# Side-chain swaps in a nanobody against acyl-homoserine-lactone synthase

The target was acyl-homoserine-lactone synthase from Pseudomonadota.

Target sequence: MQVITGPAEVLPNNLYAKVAGYRHQVFVEQLGWALHTENGMESDQFDRADTVYVVAQDDNGHISGCARLLPTSRPYLLGEIFPQLLNGLAPPCSPEVWELSRFAAVDLNGQAKMPGQFSSSGARKLLEESVACAVSHGAKRLITVSPIGVERLLSRSEYHAHRAGPPMIIGGHPIFACWIDLD

Starting nanobody sequence: EVQLLESGGGEVQPGGSLRLSCAASGFTISNYGMSWYRQAPGKQREWVSTISISGGTNYAESVKGRFTISRDNAKNTLYLQMSSLRAEDTAVYYCAKSNWPPFAFFILSLGFHYWGQGTLVTVKP

Predicted starting complex, target first:
């Protein structure tokens, strides 16, 4: 697994378009999410010039994972779409707080694995690289919009994760805002 | 409690058609991505098709043009219309519900689907 990070304009070899295609394959094709798509690519209003991507590639150069980091000093998913998850607190707006979203470590070309099956070793590596990338941009904390139970899974991986607010049912799903401390 | 009950399997001649059904209870199917998978004897379970929350459809290359996924939200039921069936389509077919909530994507290990018990499709030689 080789990892490349940065805004879309500094990613090599049209890698952003490949990331958008990978997001389509995972979130839309495999998971069936109703996301905005165009020409086999998935992107939203938070995919912009200051967005930082974490891109994992296998030994053949195929994308094997992605993550998205958004500075909370600019609009981000939790603050714009899900502020109710903060239970009345103002959305974070700090150079030391970044949002993690669009995280997937799905190996679409893996042998002997079910399509769309999550790789725990690949996910751990991708999360480590995402954290290192965020820290390099000055982050001391990450915030996410997550399904119930993610904080327990993160704790088993030695991350300090806790709820930023109580879970709420949104679109039939229990989700919550989750803090990840990066010290 | 989540339950997925497949039906409609059986024996069919090559080139024939079958319609599989998956009756869902314990959740609303229109709030989730819903999929069909299949497993031939001695092989790994493979993805066949997915219908998204918005109704968009995606298919494995081996079944494109021959299979159609659909749902009836009022009946809380997922369907797979299979046509032009071939011997290699012989498998146990499974209905699957995604556990991944929309809009909020940070995940380490919750990519598992809920599975039905399966319905056998046999395409005669």
């Amino acid at each position: 697994m080789q990892v490349i990070t940065g805004p879309a304009e500094v990613l090599p070899n049209n890698l952003y378009a490949k990331v958008a295609g990978y997001r389509h394959q995972v979130f839309v094709e495999q998971l069936g999410w109703a996301l905005h798509t165009e020409n086999g690519m998935e992107s939203d209003q938070f995919d912009r010039a200051d967005t930082v991507y974490v891109v994992a590639q296998d030994d053949n150069g195929h994308i094997s994972g992605c993550a998205r980091l958004l500075p909370t000093s600019r609009p981000y998913l939790l603050g714009e779409i899900f502020p109710q998850l903060l239970n009345g607190l103002a959305p974070p707006c700090s150079p030391e707080v970044w949002e993690l979203s669009r995280f997937a470590a799905v190996d679409l070309n893996g042998q002997a694995k079910m399509p769309g099956q999550f790789s725990s070793s690949g996910a751990r590596k991708l999360l480590e690289e995402s954290v290192a990338c965020a820290v390099s941009h000055g982050a001391k904390r990450l915030i996410t919009v997550s399904p119930i139970g993610v904080e327990r899974l993160l704790s088993r991986s030695e991350y300090h994760a806790h709820r930023a607010g109580p879970p709420m049912i949104i679109g039939g799903h229990p989700i919550f805002a989750c803090w990840i401390d990066l010290d | 409690e989540v339950q997925l009950l497949e039906s409609g399997g059986g024996e069919v001649q090559p080139g024939g058609s079958l319609r599989l059904s998956c009756a869902a209870s314990g959740f609303t199917i229109s709030n989730y991505g819903m999929s069909w998978y299949r497993q031939a004897p001695g092989k790994q379970r493979e993805w066949v098709s997915t219908i998204s929350i918005s109704g968009g459809t995606n298919y494995a290359e081996s079944v494109k043009g021959r299979f159609t996924i659909s749902r009836d939200n009022a009946k809380n039921t997922l369907y797979l219309q299979m046509s032009s069936l071939r011997a290699e389509d012989t498998a146990v077919y499974y209905c699957a519900k995604s556990n991944w909530p929309p809009f909020a994507f940070f995940i380490l290990s919750l990519g598992f689907h809920y599975w039905g018990q399966g319905t056998l499709v046999t395409v005669k030689p």

All structures here were predicted by computer, and all outcomes came from scoring their interfaces rather than from measurement.

## Round 1: Phe105Thr

The first swap replaced binder Phe105 (numbered sequentially along the chain) in CDR3, the third binding loop. Its contacts were unknown, since the starting design could not be placed reliably.

The variant was superior by the score and became the running best. Thr105 lay against target Ser101 and Thr144, made main-chain hydrogen bonds with target Phe103 and Val145, and bonded through its hydroxyl to the Val145 backbone. A compact polar residue probably helped align the loop with this target strand.

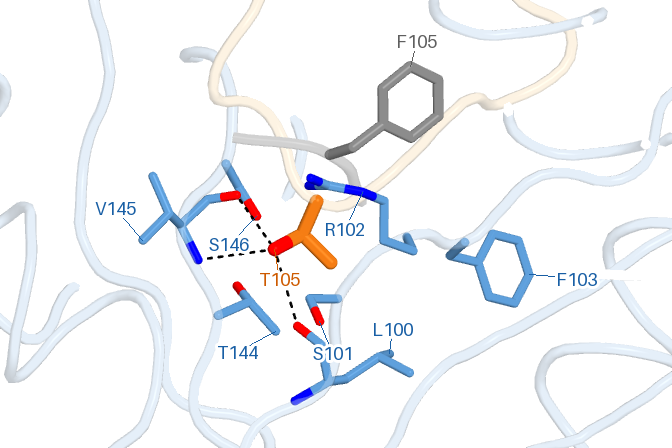
Phe105Thr, with the old side chain gray, the new one orange, and target residues including Ser101, Thr144 and Val145 blue. Dashes in these pictures mark polar contacts in a single prediction; the text follows the consensus of the predictions, so the two can differ.

## Round 2: Thr105Arg

Arginine replaced the threonine bonded to target Val145. This was computed to be strongly unfavorable, and Thr105 stayed. No dependable binding arrangement emerged, suggesting that a long, charged side chain suited the site poorly.

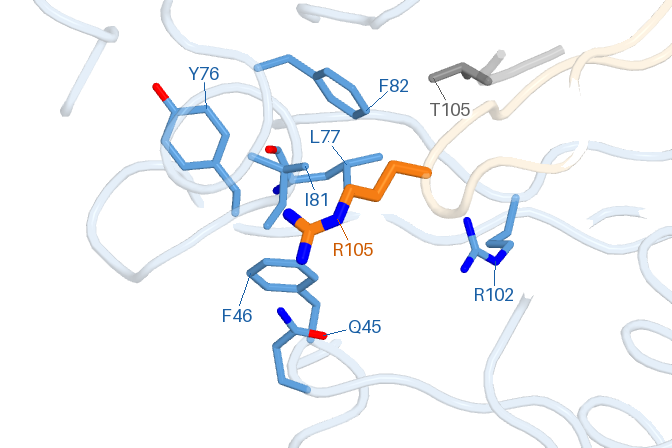
Thr105Arg overlaid on the earlier pose, near target Leu77, Phe82 and Arg102.

## Round 3: Ser109Arg

Ser109 in CDR3 only grazed target Phe118 and Ser120. Arginine there scored about level with the running best and was not kept. It reached target Leu153, but binder Trp100 and Pro102 lost interactions with target Trp33, so gain and loss may have cancelled.

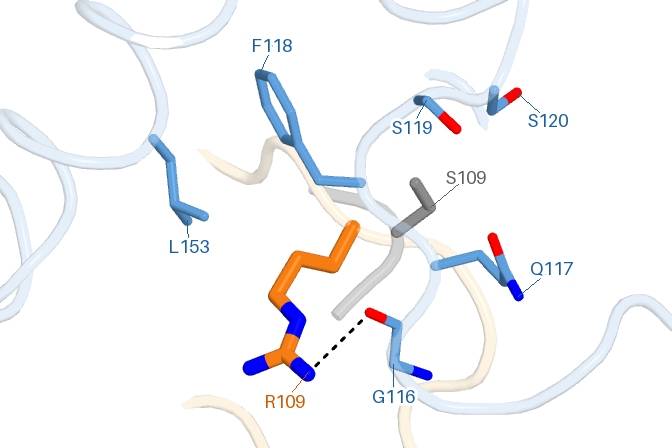
Ser109Arg beside target Phe118, Ser120 and Leu153.

## Round 4: Tyr32His + Ser35Glu + Phe103His + Thr105Gln

In CDR1, Tyr32 rested on target His173 and Ser35 brushed target Gln30. In CDR3, Phe103 contacted target Phe82 and Ile170, while Thr105 bonded to target Val145.

The combination was far inferior by the score and was dropped. It could not be positioned reliably. Lost hydrophobic packing or the added charge might have contributed, but no swap could be singled out.

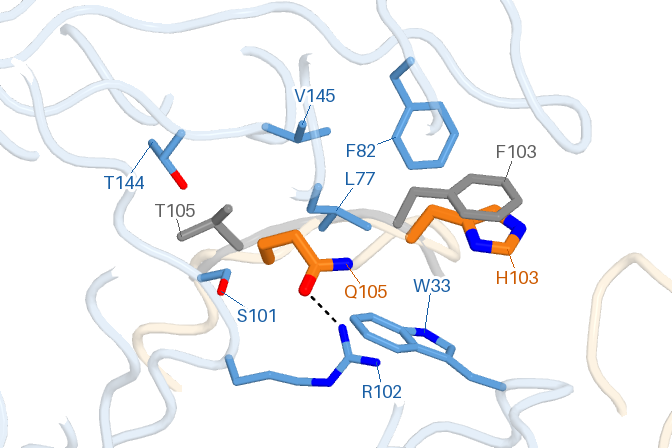
Thr105Gln + Phe103His among target Trp33, Phe82 and Val145.

## Round 5: Phe103Pro + Thr105Trp + Phe112Leu

Three CDR3 residues changed: Phe103, against target Phe82 and Ile170; Thr105, along the target's Val145 strand; and Phe112, against target Val26, Leu31 and Val106.

The set was computed to be roughly neutral, and the running best stood. Pro103 met target Phe82, Val145 and Ile175, and Leu112 met target Gln30, Leu31 and Val106. Trp105 contacted target Leu100, Ser101 and Thr144 and retained a hydrogen bond to the Val145 backbone. Bulk alone therefore seemed not to exclude a residue from position 105, although opposing effects could have been hidden within the set.

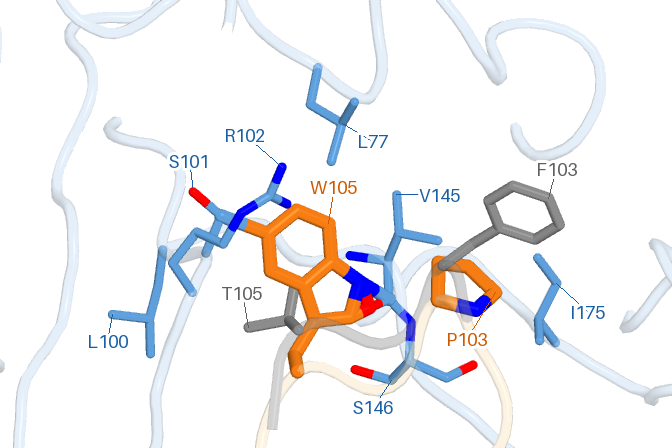
Thr105Trp + Phe103Pro near target Leu100, Val145 and Ile175.

## Round 6: Pro101Met

Pro101 in CDR3 nestled among target Pro147, His173 and Ile175. Methionine proved much inferior by the score, so proline remained. The variant had no trustworthy placement, perhaps because the proline ring had both filled this site and restrained the loop.

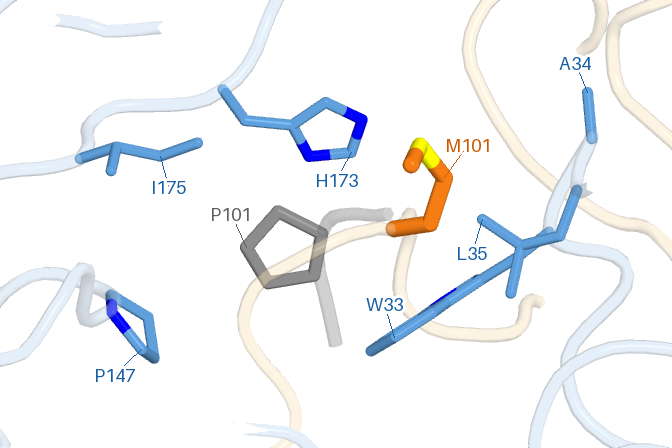
Pro101Met superimposed on the earlier pose, with target Pro147, His173 and Ile175.

## Round 7: Ile53Val

Ile53 in CDR2 shared a main-chain hydrogen bond with target Gly32. Shortening it to valine left the score essentially unchanged and was not adopted. Val53 only skimmed Gly32, while CDR3 gained some contacts and lost others. The side chain at position 53 apparently mattered little.

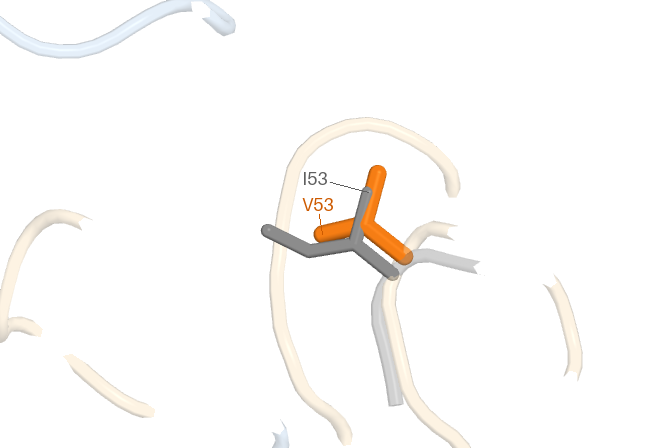
Ile53Val, with no target residue near enough to be drawn.

## Round 8: Phe112Leu

Binder Phe112, which touched target Val26, Leu31 and Val106, was now swapped alone. Leucine was computed to be favorable and entered the running best. It kept target Leu31 and Val106 and exchanged Val26 for Gln30. This largely hydrophobic patch probably accommodated a branched aliphatic group more easily than a rigid ring.

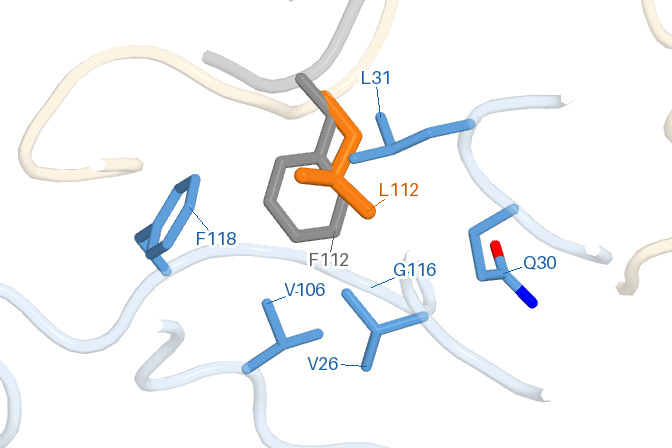
Phe112Leu with target Val26, Gln30, Leu31 and Val106.

## Round 9: Trp100Gly + Thr105Leu + His113Phe

In CDR3, Trp100 lay against target Leu31 and Pro147. Thr105 hydrogen-bonded to the target backbone at Leu100 and Val145, and His113 did so at Gln30.

By the score, the variant was far inferior, and it was set aside without a reliable model of the complex. Neither leucine nor phenylalanine can form side-chain hydrogen bonds, a plausible cause that this round did not isolate.

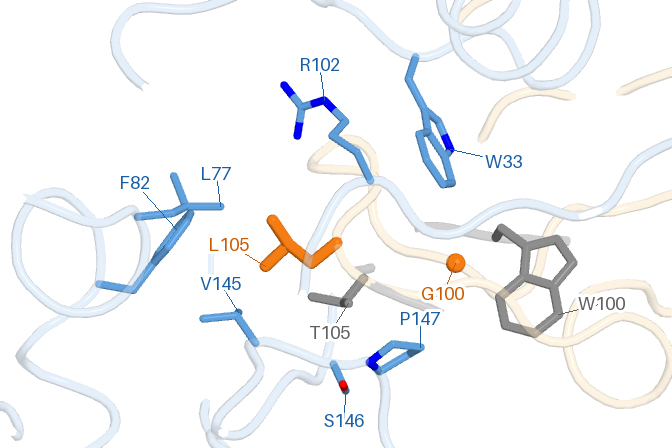
Thr105Leu + Trp100Gly near target Trp33, Val145 and Pro147.

## Round 10: Leu112Val

Binder Leu112 spanned target Gln30, Leu31 and Val106. Valine was computed to be highly unfavorable, and leucine was retained. The prediction gave no convincing placement. Being shorter and branched nearer the backbone, valine may have failed to reach a patch accessible to both leucine and phenylalanine.

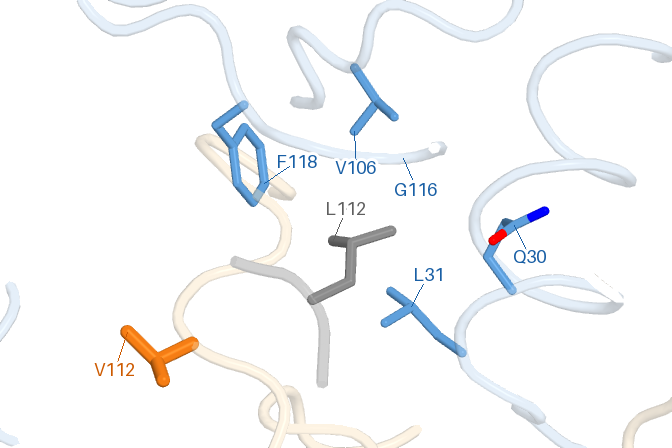
Leu112Val laid over the earlier pose, beside target Gln30, Leu31 and Val106.

## Round 11: Ile53Asp + Ile107Phe + Ser109Val + Gly111Asn

Binder Ile53 lightly touched target Gly32 and Ala34. In CDR3, Ile107 contacted target Phe27 and Leu31, Ser109 grazed target Phe118, and Gly111 had no consistent partner.

Together the swaps were superior by the score, and all four were carried forward. Phe107 settled on target Pro147, Asn111 brushed target Gly116 and Gln117, and Asp53 and Val109 remained peripheral. Framework residues Tyr37 and Arg45 gained contact with target Pro115, although some CDR3 contacts disappeared. The benefit may have come from a broader resettling of the interface.

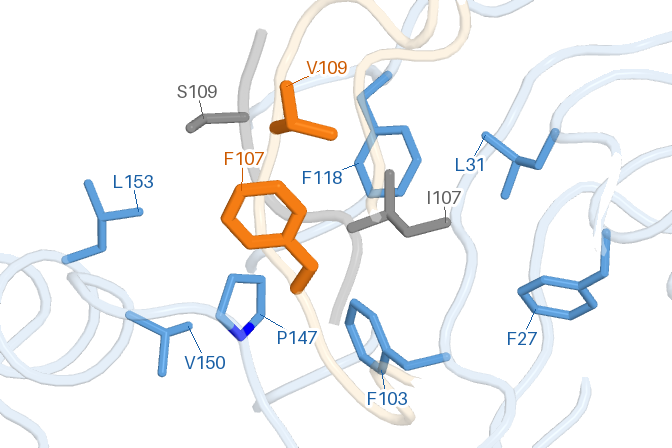
Ile107Phe + Ser109Val among target Phe27, Leu31, Phe118 and Pro147.

## Round 12: Phe107Ile

Binder Phe107, resting on target Pro147, was returned to isoleucine. The reversal was computed to be unfavorable and was not kept. Ile107 contacted target Phe27, Leu31 and Trp33, while binder Trp100 exchanged target Phe27 and Trp33 for Pro147 and Val150. Binder Phe106 also lost its main-chain bond to target Val145. Isoleucine and tryptophan may have competed for one hydrophobic patch.

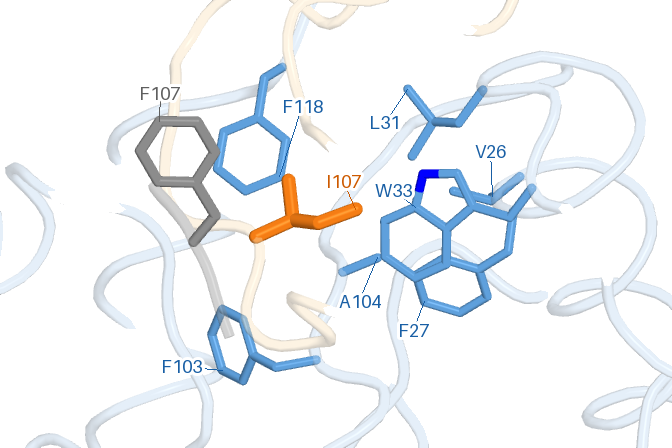
Phe107Ile beside target Phe27, Leu31 and Trp33.

## Round 13: Trp100Gly + Thr105Leu + Phe106Met

Binder Trp100 touched target Phe27, Leu31, Trp33 and Phe118, and binder Thr105 bonded to the target backbone. Its neighbor Phe106 sat among target Leu100, Phe103, Leu127, Thr144, Val150 and Leu154.

The score put this variant far below the running best, which was retained. No credible pose remained. Removing two aromatic groups and a hydroxyl probably cost too much packing and hydrogen bonding at once.

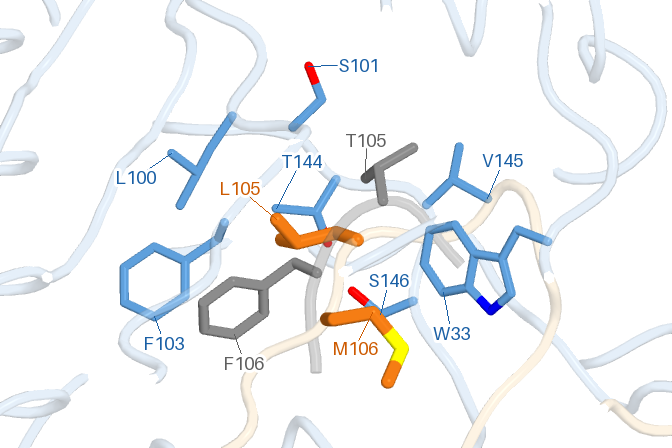
Thr105Leu + Phe106Met with target Leu100, Phe103, Thr144 and Val145.

## Round 14: Trp100Gly

Here only binder Trp100 changed, giving up the ring that met target Phe27, Leu31, Trp33 and Phe118. The result was inferior by the score, and the running best held. Gly100 made only glancing contact with target His173. Binder Pro101 gained a hydrogen bond to target Trp33 and binder Phe107 reached target Leu31, but in this background these gains apparently did not replace the lost packing.

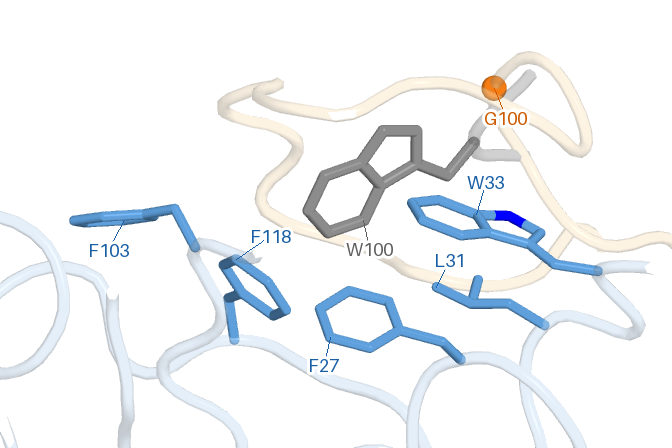
Trp100Gly near target Phe27, Leu31, Trp33 and Phe118.

## Round 15: Asp53Ile

Binder Asp53 lay at the fringe of target Gly32 and Ala34. Restoring isoleucine was computed to make little difference, so aspartate stayed. Ile53 merely brushed Gly32, consistent with a position tolerant of both charged and hydrophobic residues.

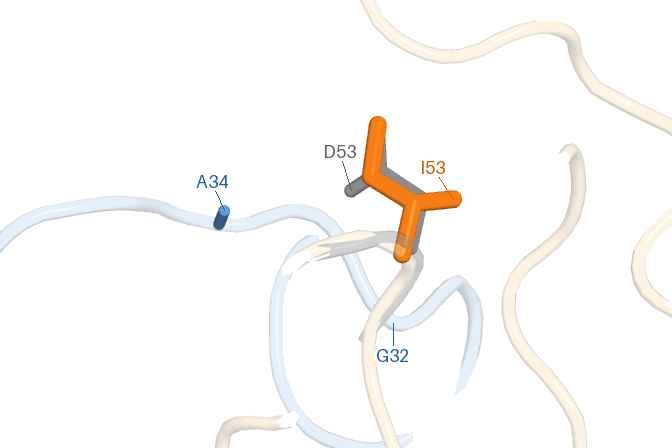
Asp53Ile beside target Gly32 and Ala34.

## Round 16: Tyr32Lys + Ser35Tyr + Leu108His + Leu112Ala

In CDR1, Tyr32 contacted target His173 and Ser35 skimmed target Glu29 and Gln30. In CDR3, Leu108 lay against target Phe103, Leu153 and Leu154, and Leu112 against target Leu31, Val106, Gly116 and Phe118.

Computed to be strongly unfavorable, the set was discarded. Its placement was too uncertain to show contacts. Losing two leucines from hydrophobic sites offered one explanation, though the CDR1 swaps could also have contributed.

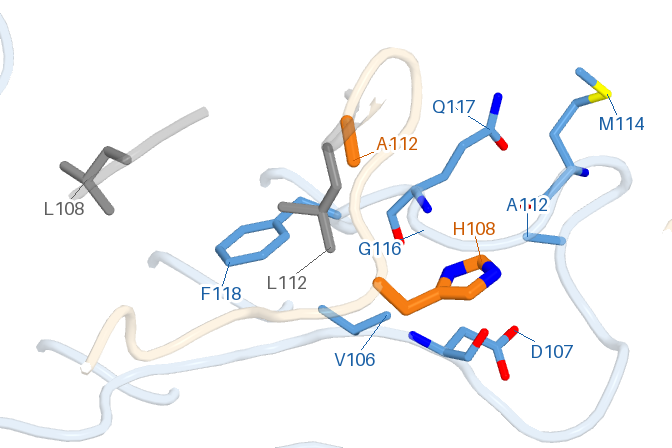
Leu108His + Leu112Ala overlaid on the earlier pose, near target Val106, Gly116 and Phe118.

## Round 17: Asp53Ile + Trp100Gly + Phe107Ile

Binder Asp53 bordered target Gly32 and Ala34, Trp100 covered the patch around target Phe27 and Trp33, and Phe107 rested on target Pro147.

The combination was superior by the score and became the running best, although singly one swap had been neutral and two unfavorable. All three new residues made only light contact: Ile53 with target Gly32, Gly100 with target His173, and Ile107 with target Leu31, Trp33 and Phe103. Binder Pro101 gained a hydrogen bond to target Trp33, and binder Phe103 reached target Ile175.

Both gains had also appeared with Trp100Gly alone, so the contacts did not explain the result. Possibly, removing tryptophan relieved its competition with Ile107.

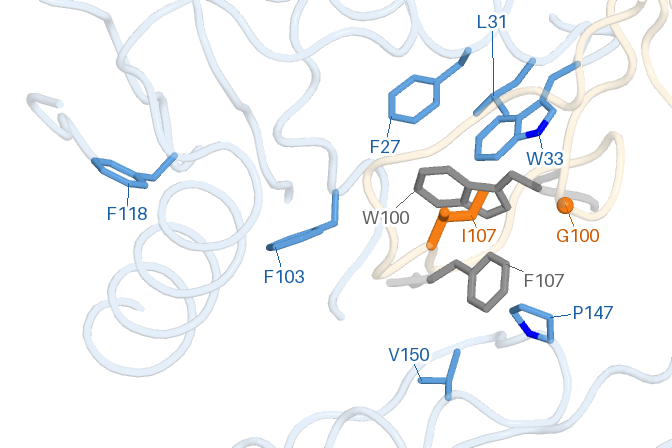
Phe107Ile + Trp100Gly among target Leu31, Trp33, Phe103 and Pro147.

## Round 18: Phe106Met + Leu110Gly + His113Phe

In CDR3, Phe106 contacted target Leu100, Phe103, Thr144 and Val150. Leu110 touched target Ser120, and His113 bonded to the backbone of target Gln30.

These swaps were computed to be highly unfavorable and were not adopted. Met106 kept only target Leu100 and Thr144, and Gly110 grazed target Gly116 and Phe118. Phe113 spread over target Gln30, Leu31, Pro115 and Gly116 without the hydrogen bond, and binder Pro101 lost its bond to target Trp33. The new packing apparently could not offset these combined losses.

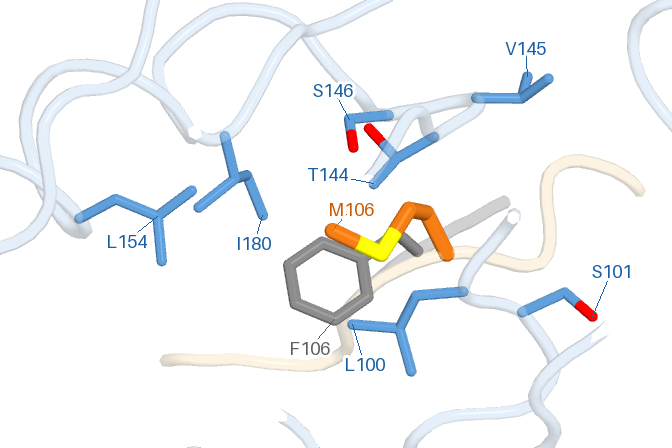
Phe106Met with target Leu100, Thr144 and Val145.

## The resulting design and the target's preferences

The best design overall came from round 17 and was far superior to the start by the score. Its net changes were Phe105Thr + Ser109Val + Gly111Asn + Phe112Leu, and its interface was predicted with confidence.

Final sequence: EVQLLESGGGEVQPGGSLRLSCAASGFTISNYGMSWYRQAPGKQREWVSTISISGGTNYAESVKGRFTISRDNAKNTLYLQMSSLRAEDTAVYYCAKSNGPPFATFILVLNLHYWGQGTLVTVKP

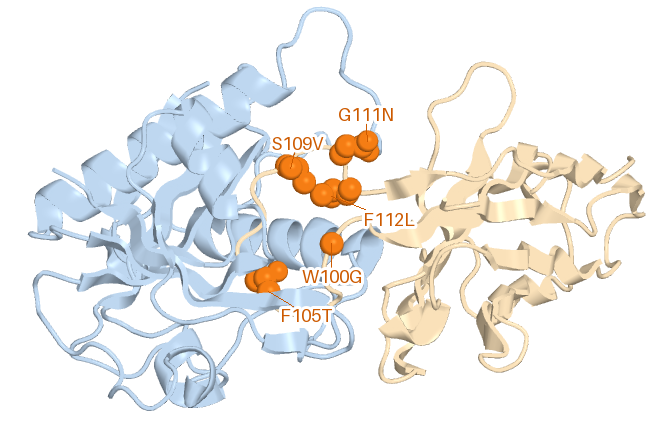
The whole final complex, with the target pale blue, the binder pale orange, and side chains differing from the start as orange spheres.

The predictions favored an interface carried mainly by CDR3, with the clearest evidence at three binder positions. Position 101 favored proline against target Pro147, His173 and Ile175. Position 112 favored leucine against target Gln30, Leu31 and Val106. Position 105 favored uncharged threonine beside target Val145, although in the final model it packed there without its earlier hydrogen bonds.

Hydrophobic binder residues supported this core: Phe103 on target Phe82 and Ile170, Phe106 on target Leu100 and Val150, and Leu108 on target Leu153 and Leu154. Binder Tyr32 rested on target His173, and binder His113 bonded to target Gln30. These five were swapped only in groups, leaving their individual importance less certain. Binder positions 53 and 109 tolerated varied chemistry.

The predictions disfavored methionine at binder position 101, arginine at 105 and valine at 112. They also argued against choosing positions 100 and 107 independently: tryptophan was favored with phenylalanine and glycine with isoleucine, the latter pair appearing in the best design.